# Reading an antibody interface on a Rhodococcus DUF7264 protein

The surface covered in this study was made mostly of beta strands, with neighbouring loops and a small piece of helix, and it mixed aromatic, polar and acidic side chains. It belonged to a DUF7264 domain-containing protein from Rhodococcus, and the binder was an antibody Fv. All structures and binding effects described here were predicted by computer, and none was measured in a laboratory.

Target sequence: MATRIGWTAHFHIINLNTGGIFTFERTNKDGPIRPGSVAYFLWDNGERWDGEISGAKVSWKVQPNKVALIPHNTEYTIWIEYPTQDPAKPDKYPWIAGHGERWPNR

Starting heavy and light chains: VH: QVQLVQSGAEVVKPGASVKVSCKASGYDFNYGRLHWVRQAPGQGLEWIGSIFPLERRINYAQKFQGRATLTVDTSISTAYMELSRLRSDDTAVYYCTRRIFESGDQKMVWGKGTTVTVSS VL: DIVMTQTPLSLSVTPGQPASISCKSSQSRLDSYLSKYVSWYLQKPGQSPQSLIYKVSNRVSGVPDRFSGSGSGTDFTLKISRVEAEDVGVYYCGQDLGLTLTFGSGTKVEIK

Predicted starting complex, target first:
């Protein structure tokens, strides 16, 4: 079996409830997240959901009008970008990837 | 910089199949949906289908369902489009293309195209 | 599948004059998210298509400000305020829905 090298995102399916908000949060168990870091969903249809970083926590609260913009089965990646000495070239890693499923599907 | 490098021109007979490749570089191939589009001589752009490499999730245009097959080889960052039961009206330039997000922009990156000629 | 209908199919323009291209989507349910993902492309002779406008009205960086996009619902328009020689080619509208792409029939723009 071939050995994989490099970072690979965790896989999750996201439920997208019609008319509902989307919330998601995680706490970094290694302590505070490096200042200047960003985390965001990038949906394959171009929608972007920026996360809020506060100390060791990253969180999303996405209002229904933005959740409604994501069609059923659209792929996403949650990217984490850590600042470097060159602000145009952050260290970018795929944290979570998957697709969204609408409920009800429309 | 994202690049899509396509395989060379093909001449095939009616009834046969053709398989076109698209090698990607400049991004993580697993995390971007890749589209296939064709253009017959003097005609417009026609979407064939798309594939998300990480999960190998595929969507086909209704016209191509059952004739087109999209696959990937993630170990070499390469996507394939195979079209079977070829007819003369399948003569076209076949493109791969991907959406990118850079500098606050959203745009498509296109391969240079692969000319497939179906000779009767 | 969604069909995008463009008018006119061809357009011959005196240099420096305006041009306008219309695009209509067959999407019978006017879901608001679908109307937001209309793009415009230019294919110059012998080249692959290139992006001009995304999400109805946003110019891609490097696209001259003489190009503008507008529209809502099922009706979309690309305007070129002053056509120049380098603007010749075939213009396509399309809906970019993430999983799928659709393209209009194309509008050939020529200089008189």
């Amino acid at each position: 079996m071939a050995t994989r090298i490099g970072w690979t995102a965790h896989f999750h399916i996201i439920n997208l409830n019609t008319g509902g908000i989307f919330t998601f949060e995680r706490t970094n168990k290694d302590g505070p997240i490096r200042p200047g870091s960003v985390a965001y969903f990038l949906w394959d249809n171009g929608e972007r959901w920026d996360g809020e970083i506060s100390g060791a926590k990253v969180s999303w609260k996405v209002q229904p009008n933005k959740v409604a913009l994501i069609p059923h089965n659209t792929e996403y990646t949650i990217w984490i970008e850590y600042p470097t000495q060159d602000p145009a070239k952050p260290d970018k890693y795929p944290w979570i990837a998957g697709h969204g499923e609408r409920w009800p599907n429309r | 910089q994202v690049q899509l490098v396509q395989s060379g021109a093909e001449v095939v007979k009616p009834g046969a199949s053709v398989k076109v490749s698209c090698k990607a570089s400049g991004y993580d191939f697993n995390y971007g949906r890749l589209h296939w589009v064709r253009q017959a001589p003097g005609q417009g752009l026609e979407w064939i289908g798309s594939i998300f490499p990480l999960e190998r999730r595929i969507n086909y245009a209704q016209k191509f369902q059952g004739r087109a097959t999209l696959t990937v080889d993630t170990s070499i960052s390469t996507a394939y489009m195979e079209l079977s039961r070829l007819r003369s009206d399948d003569t076209a330039v076949y493109y791969c293309t991907r959406r990118i997000f850079e500098s606050g922009d959203q745009k498509m990156v296109w391969g240079k195209g692969t000319t497939v000629t179906v000779s009767s | 599948d969604i069909v995008m209908t463009q008018t006119p199919l061809s357009l011959s323009v005196t240099p420096g004059q305006p041009a306008s291209i219309s695009c209509k989507s067959s999407q019978s349910r006017l879901d608001s998210y679908l109307s937001k993902y209309v793009s415009w492309y230019l294919q110059k002779p012998g080249q692959s298509p290139q992006s001009l406008i995304y999400k109805v009205s946003n110019r891609v960086s490097g696209v001259p400000d003489r190009f503008s996009g507008s529209g809502s619902g099922t009706d979309f328009t690309l305007k070129i305020s002053r056509v120049e020689a380098e603007d010749v080619g075939v213009y396509y509208c399309g809906q970019d829905l993430g999983l799928t792409l659709t393209f209009g029939s194309g509008t050939k723009v020529e200089i008189k």

Residues are numbered sequentially along each chain, without an antibody numbering scheme. Each substitution was made on the best design so far, called the working design, and compared with it.

## 1. Heavy-chain R to N at position 57

Upon changing R to N at heavy-chain position 57, in CDR-H2, the complex was predicted to form less readily. The substitution traded a long, positive side chain for a short, neutral one. Neither version could be placed reliably on the target, so no contact explained the difference. The starting sequence remained the working design.

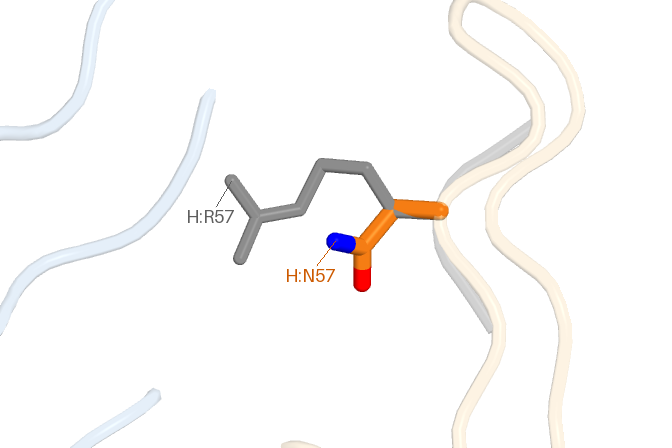
Heavy-chain R57N, with the old binder laid onto the new pose, the old side chain in gray and the new in orange; target residues, blue in these close-ups, are too distant to be drawn here. In every panel, a dashed line is a polar contact in that particular model; the text follows the consensus of the predictions, so the two can differ.

## 2. Heavy-chain R to Y at position 33

Predicted affinity decreased following the substitution of R to Y at heavy-chain position 33, in CDR-H1. An aromatic ring replaced a positive charge, but the binder's position was again uncertain both before and after, leaving the cause open. Arginine stayed.

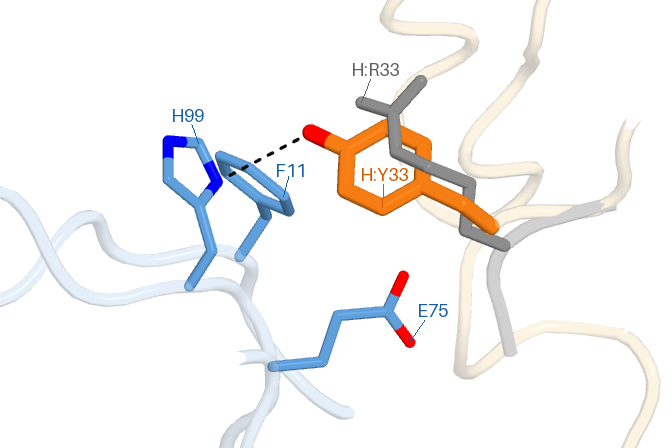
Heavy-chain R33Y, with the old binder laid onto the new pose, beside target F11, E75 and H99.

## 3. Light-chain Y to F at position 37

Checked in silico, Y to F at light-chain position 37 looked like an upgrade. The model now gave the binder a credible position, with this CDR-L1 phenylalanine resting against target N45 and L69.

The two side chains differ only by a hydroxyl, which may have been awkward to accommodate beside a leucine. Without a dependable earlier structure, that was only an inference. Light-chain F37 joined the working design.

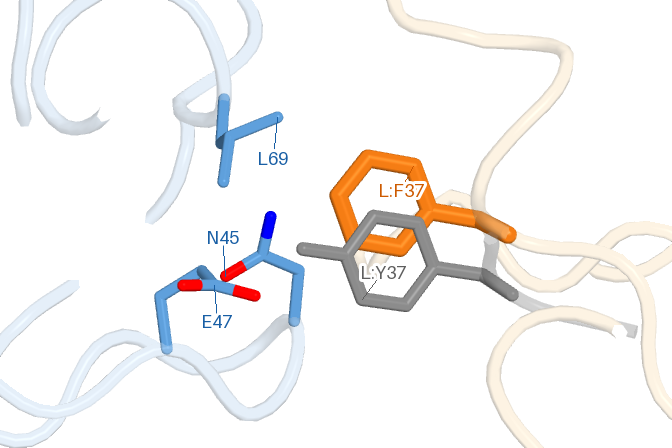
Light-chain Y37F beside target N45, E47 and L69.

## 4. Heavy-chain R to K at position 57

Carrying R to K at heavy-chain position 57, the binder was predicted to be severely impaired. In the working design, the arginine formed a salt bridge with target E75, hydrogen-bonded to the backbone of target N73 and lay against target H99. With lysine, the complex no longer had a well-defined arrangement.

Lysine kept the charge, so charge alone seemed insufficient. Arginine's flat guanidinium group can donate hydrogen bonds in several directions while lying against a ring, which probably let it serve three partners at once. It was retained.

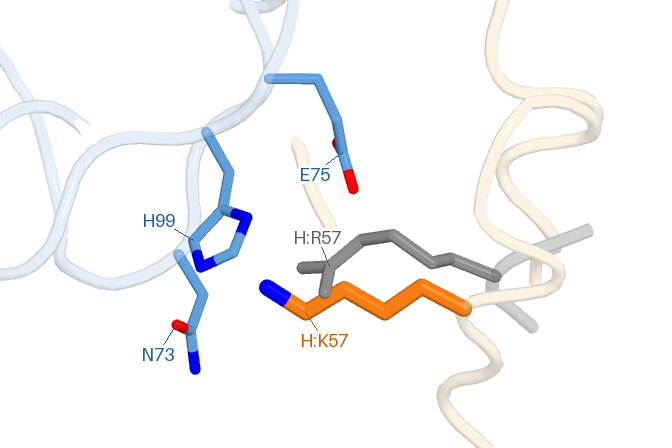
Heavy-chain R57K beside target N73, E75 and H99.

## 5. Light-chain G to R at position 98

With G to R at light-chain position 98, in CDR-L3, the modelled complex formed less readily. The glycine had only grazed target D44 and N45, and the arginine variant could not be positioned with confidence.

A positive charge near an aspartate might sound attractive, but glycine takes little room and permits unusual backbone angles. Crowding or a disturbed loop could have outweighed any attraction. The working design kept glycine.

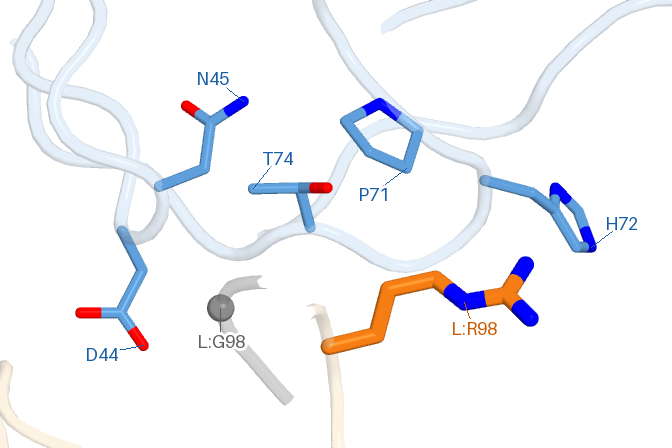
Light-chain G98R beside target D44, N45, P71, H72 and T74.

## 6. Heavy-chain R to Y at position 57

Computed affinity fell sharply following R to Y at heavy-chain position 57. The arginine's contacts with target N73, E75 and H99 gave way to an uncertain complex. Tyrosine offered a flat surface and a hydroxyl but could not form a salt bridge. Together with the lysine result, this suggested that the site needed both arginine's charge and its shape, and the substitution was dropped.

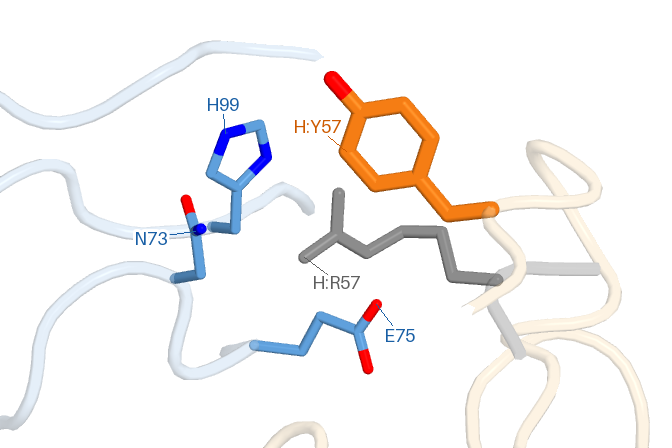
Heavy-chain R57Y beside target N73, E75 and H99.

## 7. Heavy-chain Y to W at position 31

In silico, Y to W at heavy-chain position 31 came out as a downgrade. This CDR-H1 tyrosine had nestled among target A9, W79, P94 and A97, a largely nonpolar patch. With tryptophan, the model lost its hold on where the binder sat. The patch suited an aromatic ring, but the larger double ring perhaps did not fit. Tyrosine remained.

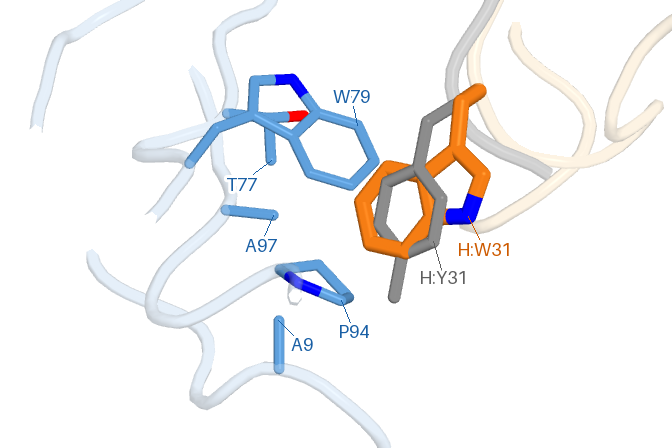
Heavy-chain Y31W beside target A9, T77, W79, P94 and A97.

## 8. Heavy-chain F to Y at position 52

Carrying F to Y at heavy-chain position 52, the binder was greatly improved in predicted binding. Both rings packed against target E75 from CDR-H2, and the added hydroxyl showed no new hydrogen bond. Nearby, however, heavy-chain E55 no longer sat close to E75, which removed an encounter between two negative charges.

Relief of that repulsion may have contributed, and a more polar ring may have been a better neighbour for a carboxylate. Heavy-chain Y52 was carried forward alongside light-chain F37.

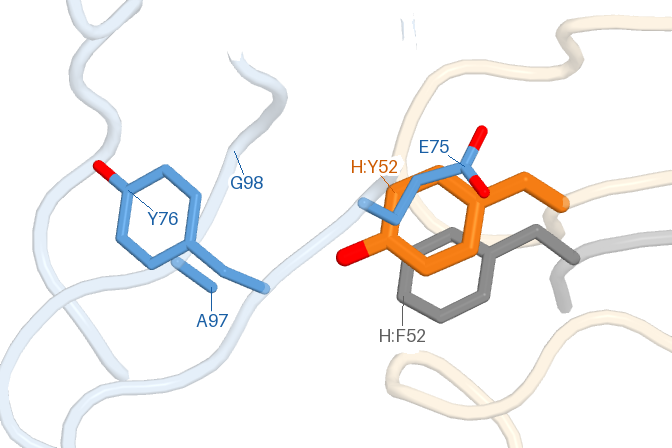
Heavy-chain F52Y beside target E75, Y76, A97 and G98.

## 9. Heavy-chain E to R at position 55

Upon changing E to R at heavy-chain position 55, the complex was predicted to form about as readily. The CDR-H2 glutamate had touched target F11 and H99 and hydrogen-bonded to the histidine. Arginine kept only the F11 contact, and heavy-chain R57 stopped packing against target N73.

That a charge reversal mattered so little suggested that neither the negative charge nor its hydrogen bond was essential. With no clear gain, the working design kept glutamate.

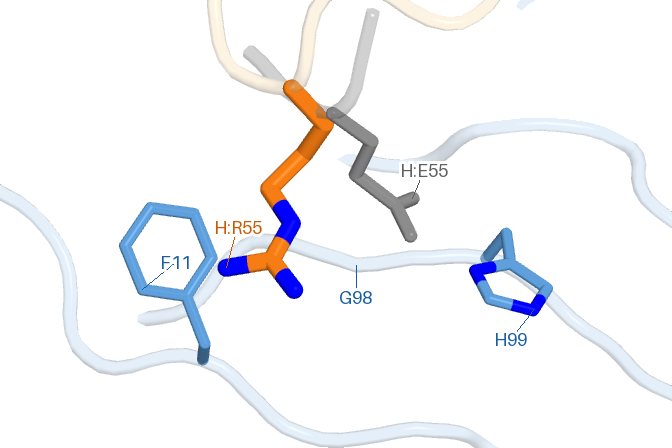
Heavy-chain E55R beside target F11, G98 and H99.

## 10. Heavy-chain S to R at position 103

Predicted affinity was essentially maintained following S to R at heavy-chain position 103, in CDR-H3. Serine had no consistent contact with the target, and the longer arginine only brushed target A88. The position appeared to lie at the fringe of the interface, where a new charge found no partner. Serine stayed.

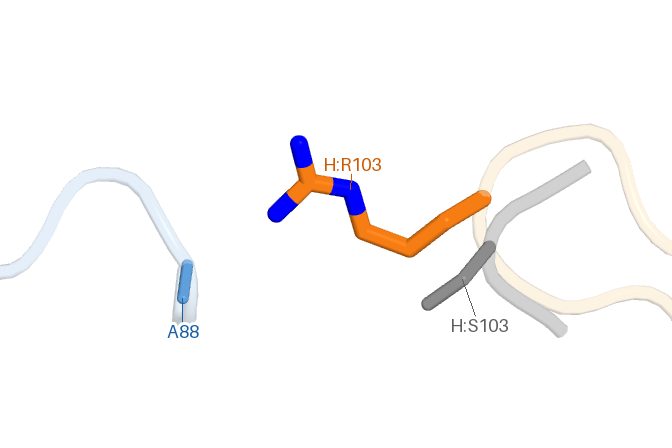
Heavy-chain S103R beside target A88.

## 11. Heavy-chain R to K at position 57, with Y52 present

Checked computationally on the updated working design, R to K at heavy-chain position 57 looked like a downgrade. Here the arginine packed against target N73 and H99 and paired with target E75. Lysine touched N73 and hydrogen-bonded to its backbone, but made neither the salt bridge nor the histidine contact.

The penalty was smaller than in design 4, and the complex stayed well defined, perhaps steadied by heavy-chain Y52. Even so, a positive charge did not guarantee a salt bridge, and arginine was kept.

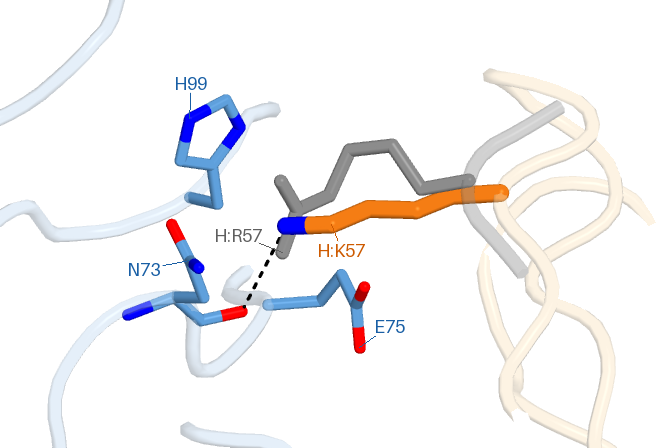
Heavy-chain R57K beside target N73, E75 and H99.

## 12. Light-chain F to Q at position 37

Carrying F to Q at light-chain position 37, the binder was about unchanged in modelled binding. Phenylalanine had been lying against target N45 and E47, whereas glutamine just reached N45. Heavy-chain F101 and light-chain Y33 picked up packing on N45. Meanwhile, light-chain K36 lost touch with target L69, and light-chain K55 lost its packing and backbone hydrogen bond to target G46.

The neighbours may have compensated. Since polar glutamine was tolerated, the gain in design 3 probably reflected removing tyrosine more than any need for a hydrophobic ring. Phenylalanine remained in the working design.

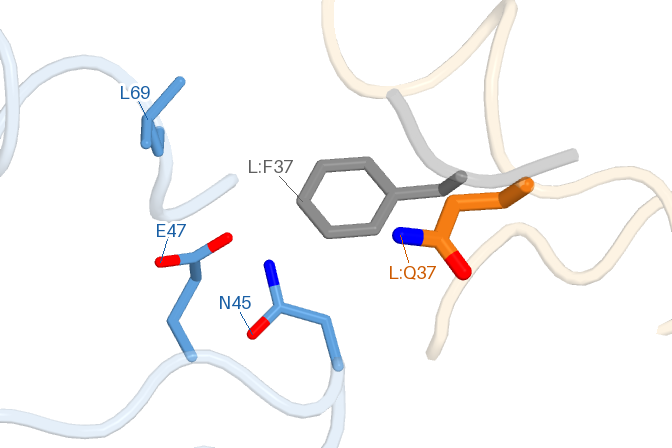
Light-chain F37Q beside target N45, E47 and L69.

## 13. Heavy-chain E to Y at position 55

With E to Y at heavy-chain position 55, the computed complex formed about as readily as before. Tyrosine kept the contact with target F11 and gave up those with H99. It instead lay along target A97 and G98 and hydrogen-bonded to the A97 backbone. Elsewhere, heavy-chain R57 lost its packing on target N73, and light-chain K55 its packing on target G46.

Gains and losses appeared to cancel. Three very different side chains had now touched F11 with similar results, and glutamate stayed.

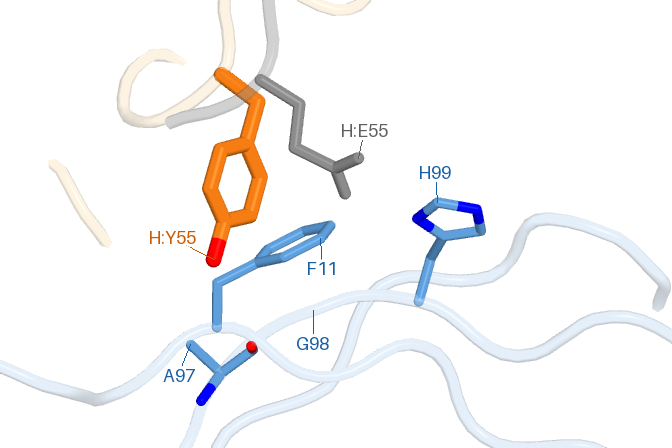
Heavy-chain E55Y beside target F11, A97, G98 and H99.

## 14. Light-chain K to V at position 36

Predicted affinity decreased following K to V at light-chain position 36, in CDR-L1. Lysine had formed a salt bridge with target E47 while resting against target L69. Short, uncharged valine lost the bridge and scarcely reached the leucine. Lysine probably suited this spot because it combines a hydrocarbon stem with a charged tip, and it was retained.

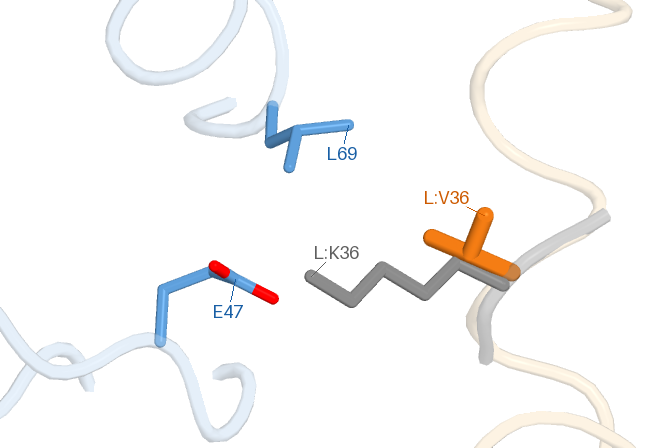
Light-chain K36V beside target E47 and L69.

## 15. Heavy-chain L to F at position 54

In silico, L to F at heavy-chain position 54 looked like an upgrade. From CDR-H2, leucine had touched only target A97, while phenylalanine also reached A9 and F11. Heavy-chain E55 gained packing on target G98 as well.

The light chain gave up some contacts: K36 with target L69, F37 with target E47, and the K55 hydrogen bond to the target G46 backbone. Fuller coverage of the nonpolar patch seemed to outweigh these losses, and heavy-chain F54 entered the working design.

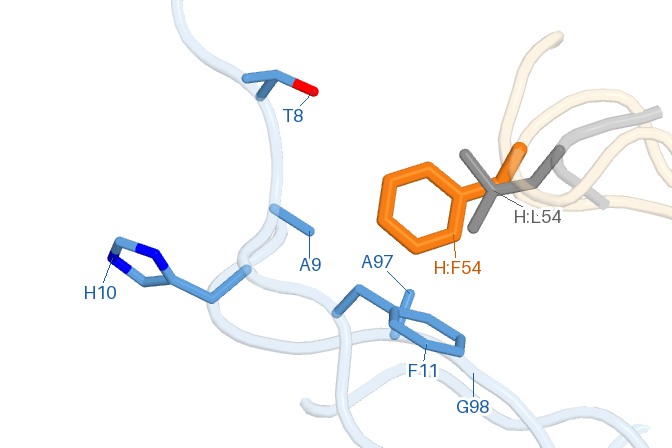
Heavy-chain L54F beside target T8, A9, H10, F11, A97 and G98.

## What this target wants from a binder

The best design combined light-chain Y37F with heavy-chain F52Y and L54F. It was predicted to bind far better than the start, with a confidently modelled interface.

Its sequences: VH: QVQLVQSGAEVVKPGASVKVSCKASGYDFNYGRLHWVRQAPGQGLEWIGSIYPFERRINYAQKFQGRATLTVDTSISTAYMELSRLRSDDTAVYYCTRRIFESGDQKMVWGKGTTVTVSS VL: DIVMTQTPLSLSVTPGQPASISCKSSQSRLDSYLSKFVSWYLQKPGQSPQSLIYKVSNRVSGVPDRFSGSGSGTDFTLKISRVEAEDVGVYYCGQDLGLTLTFGSGTKVEIK

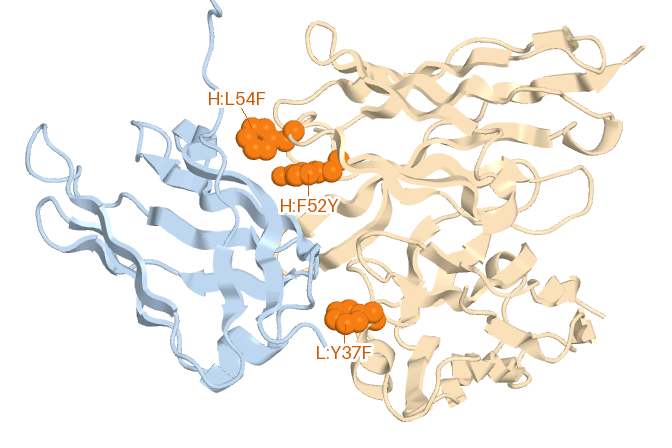
The whole final complex, with the target in pale blue, the binder in pale orange and the side chains that differ from the start as orange spheres.

The predictions favor an interface carried mainly by the heavy chain, with positive charge around target E75. Heavy-chain R33 and R57 both formed salt bridges to it, while Y52 packed against it. Position 57, which also engaged target N73 and H99, preferred arginine to every replacement tried.

They also favor single aromatic rings on the nonpolar patch. Heavy-chain F54 covered target A9, F11 and A97, while heavy-chain Y31 touched A9, W79, P94 and A97 and hydrogen-bonded to the A9 backbone. Heavy-chain D28 added packing on W79.

In CDR-H3, R99 formed a salt bridge and a backbone hydrogen bond with target D44, and F101 lay across target L42, D44, N45 and G46, though neither was varied. On the light chain, the models favor phenylalanine or glutamine at 37, glycine at 98 and lysine at 36, although that lysine's salt bridge was not among the best design's contacts.

Heavy-chain positions 55 and 103 tolerated the changes tried without predicted benefit. The predictions argue against replacing the arginines around target E75, crowding that glutamate with another negative charge, enlarging heavy-chain Y31 to tryptophan, or putting arginine at light-chain position 98.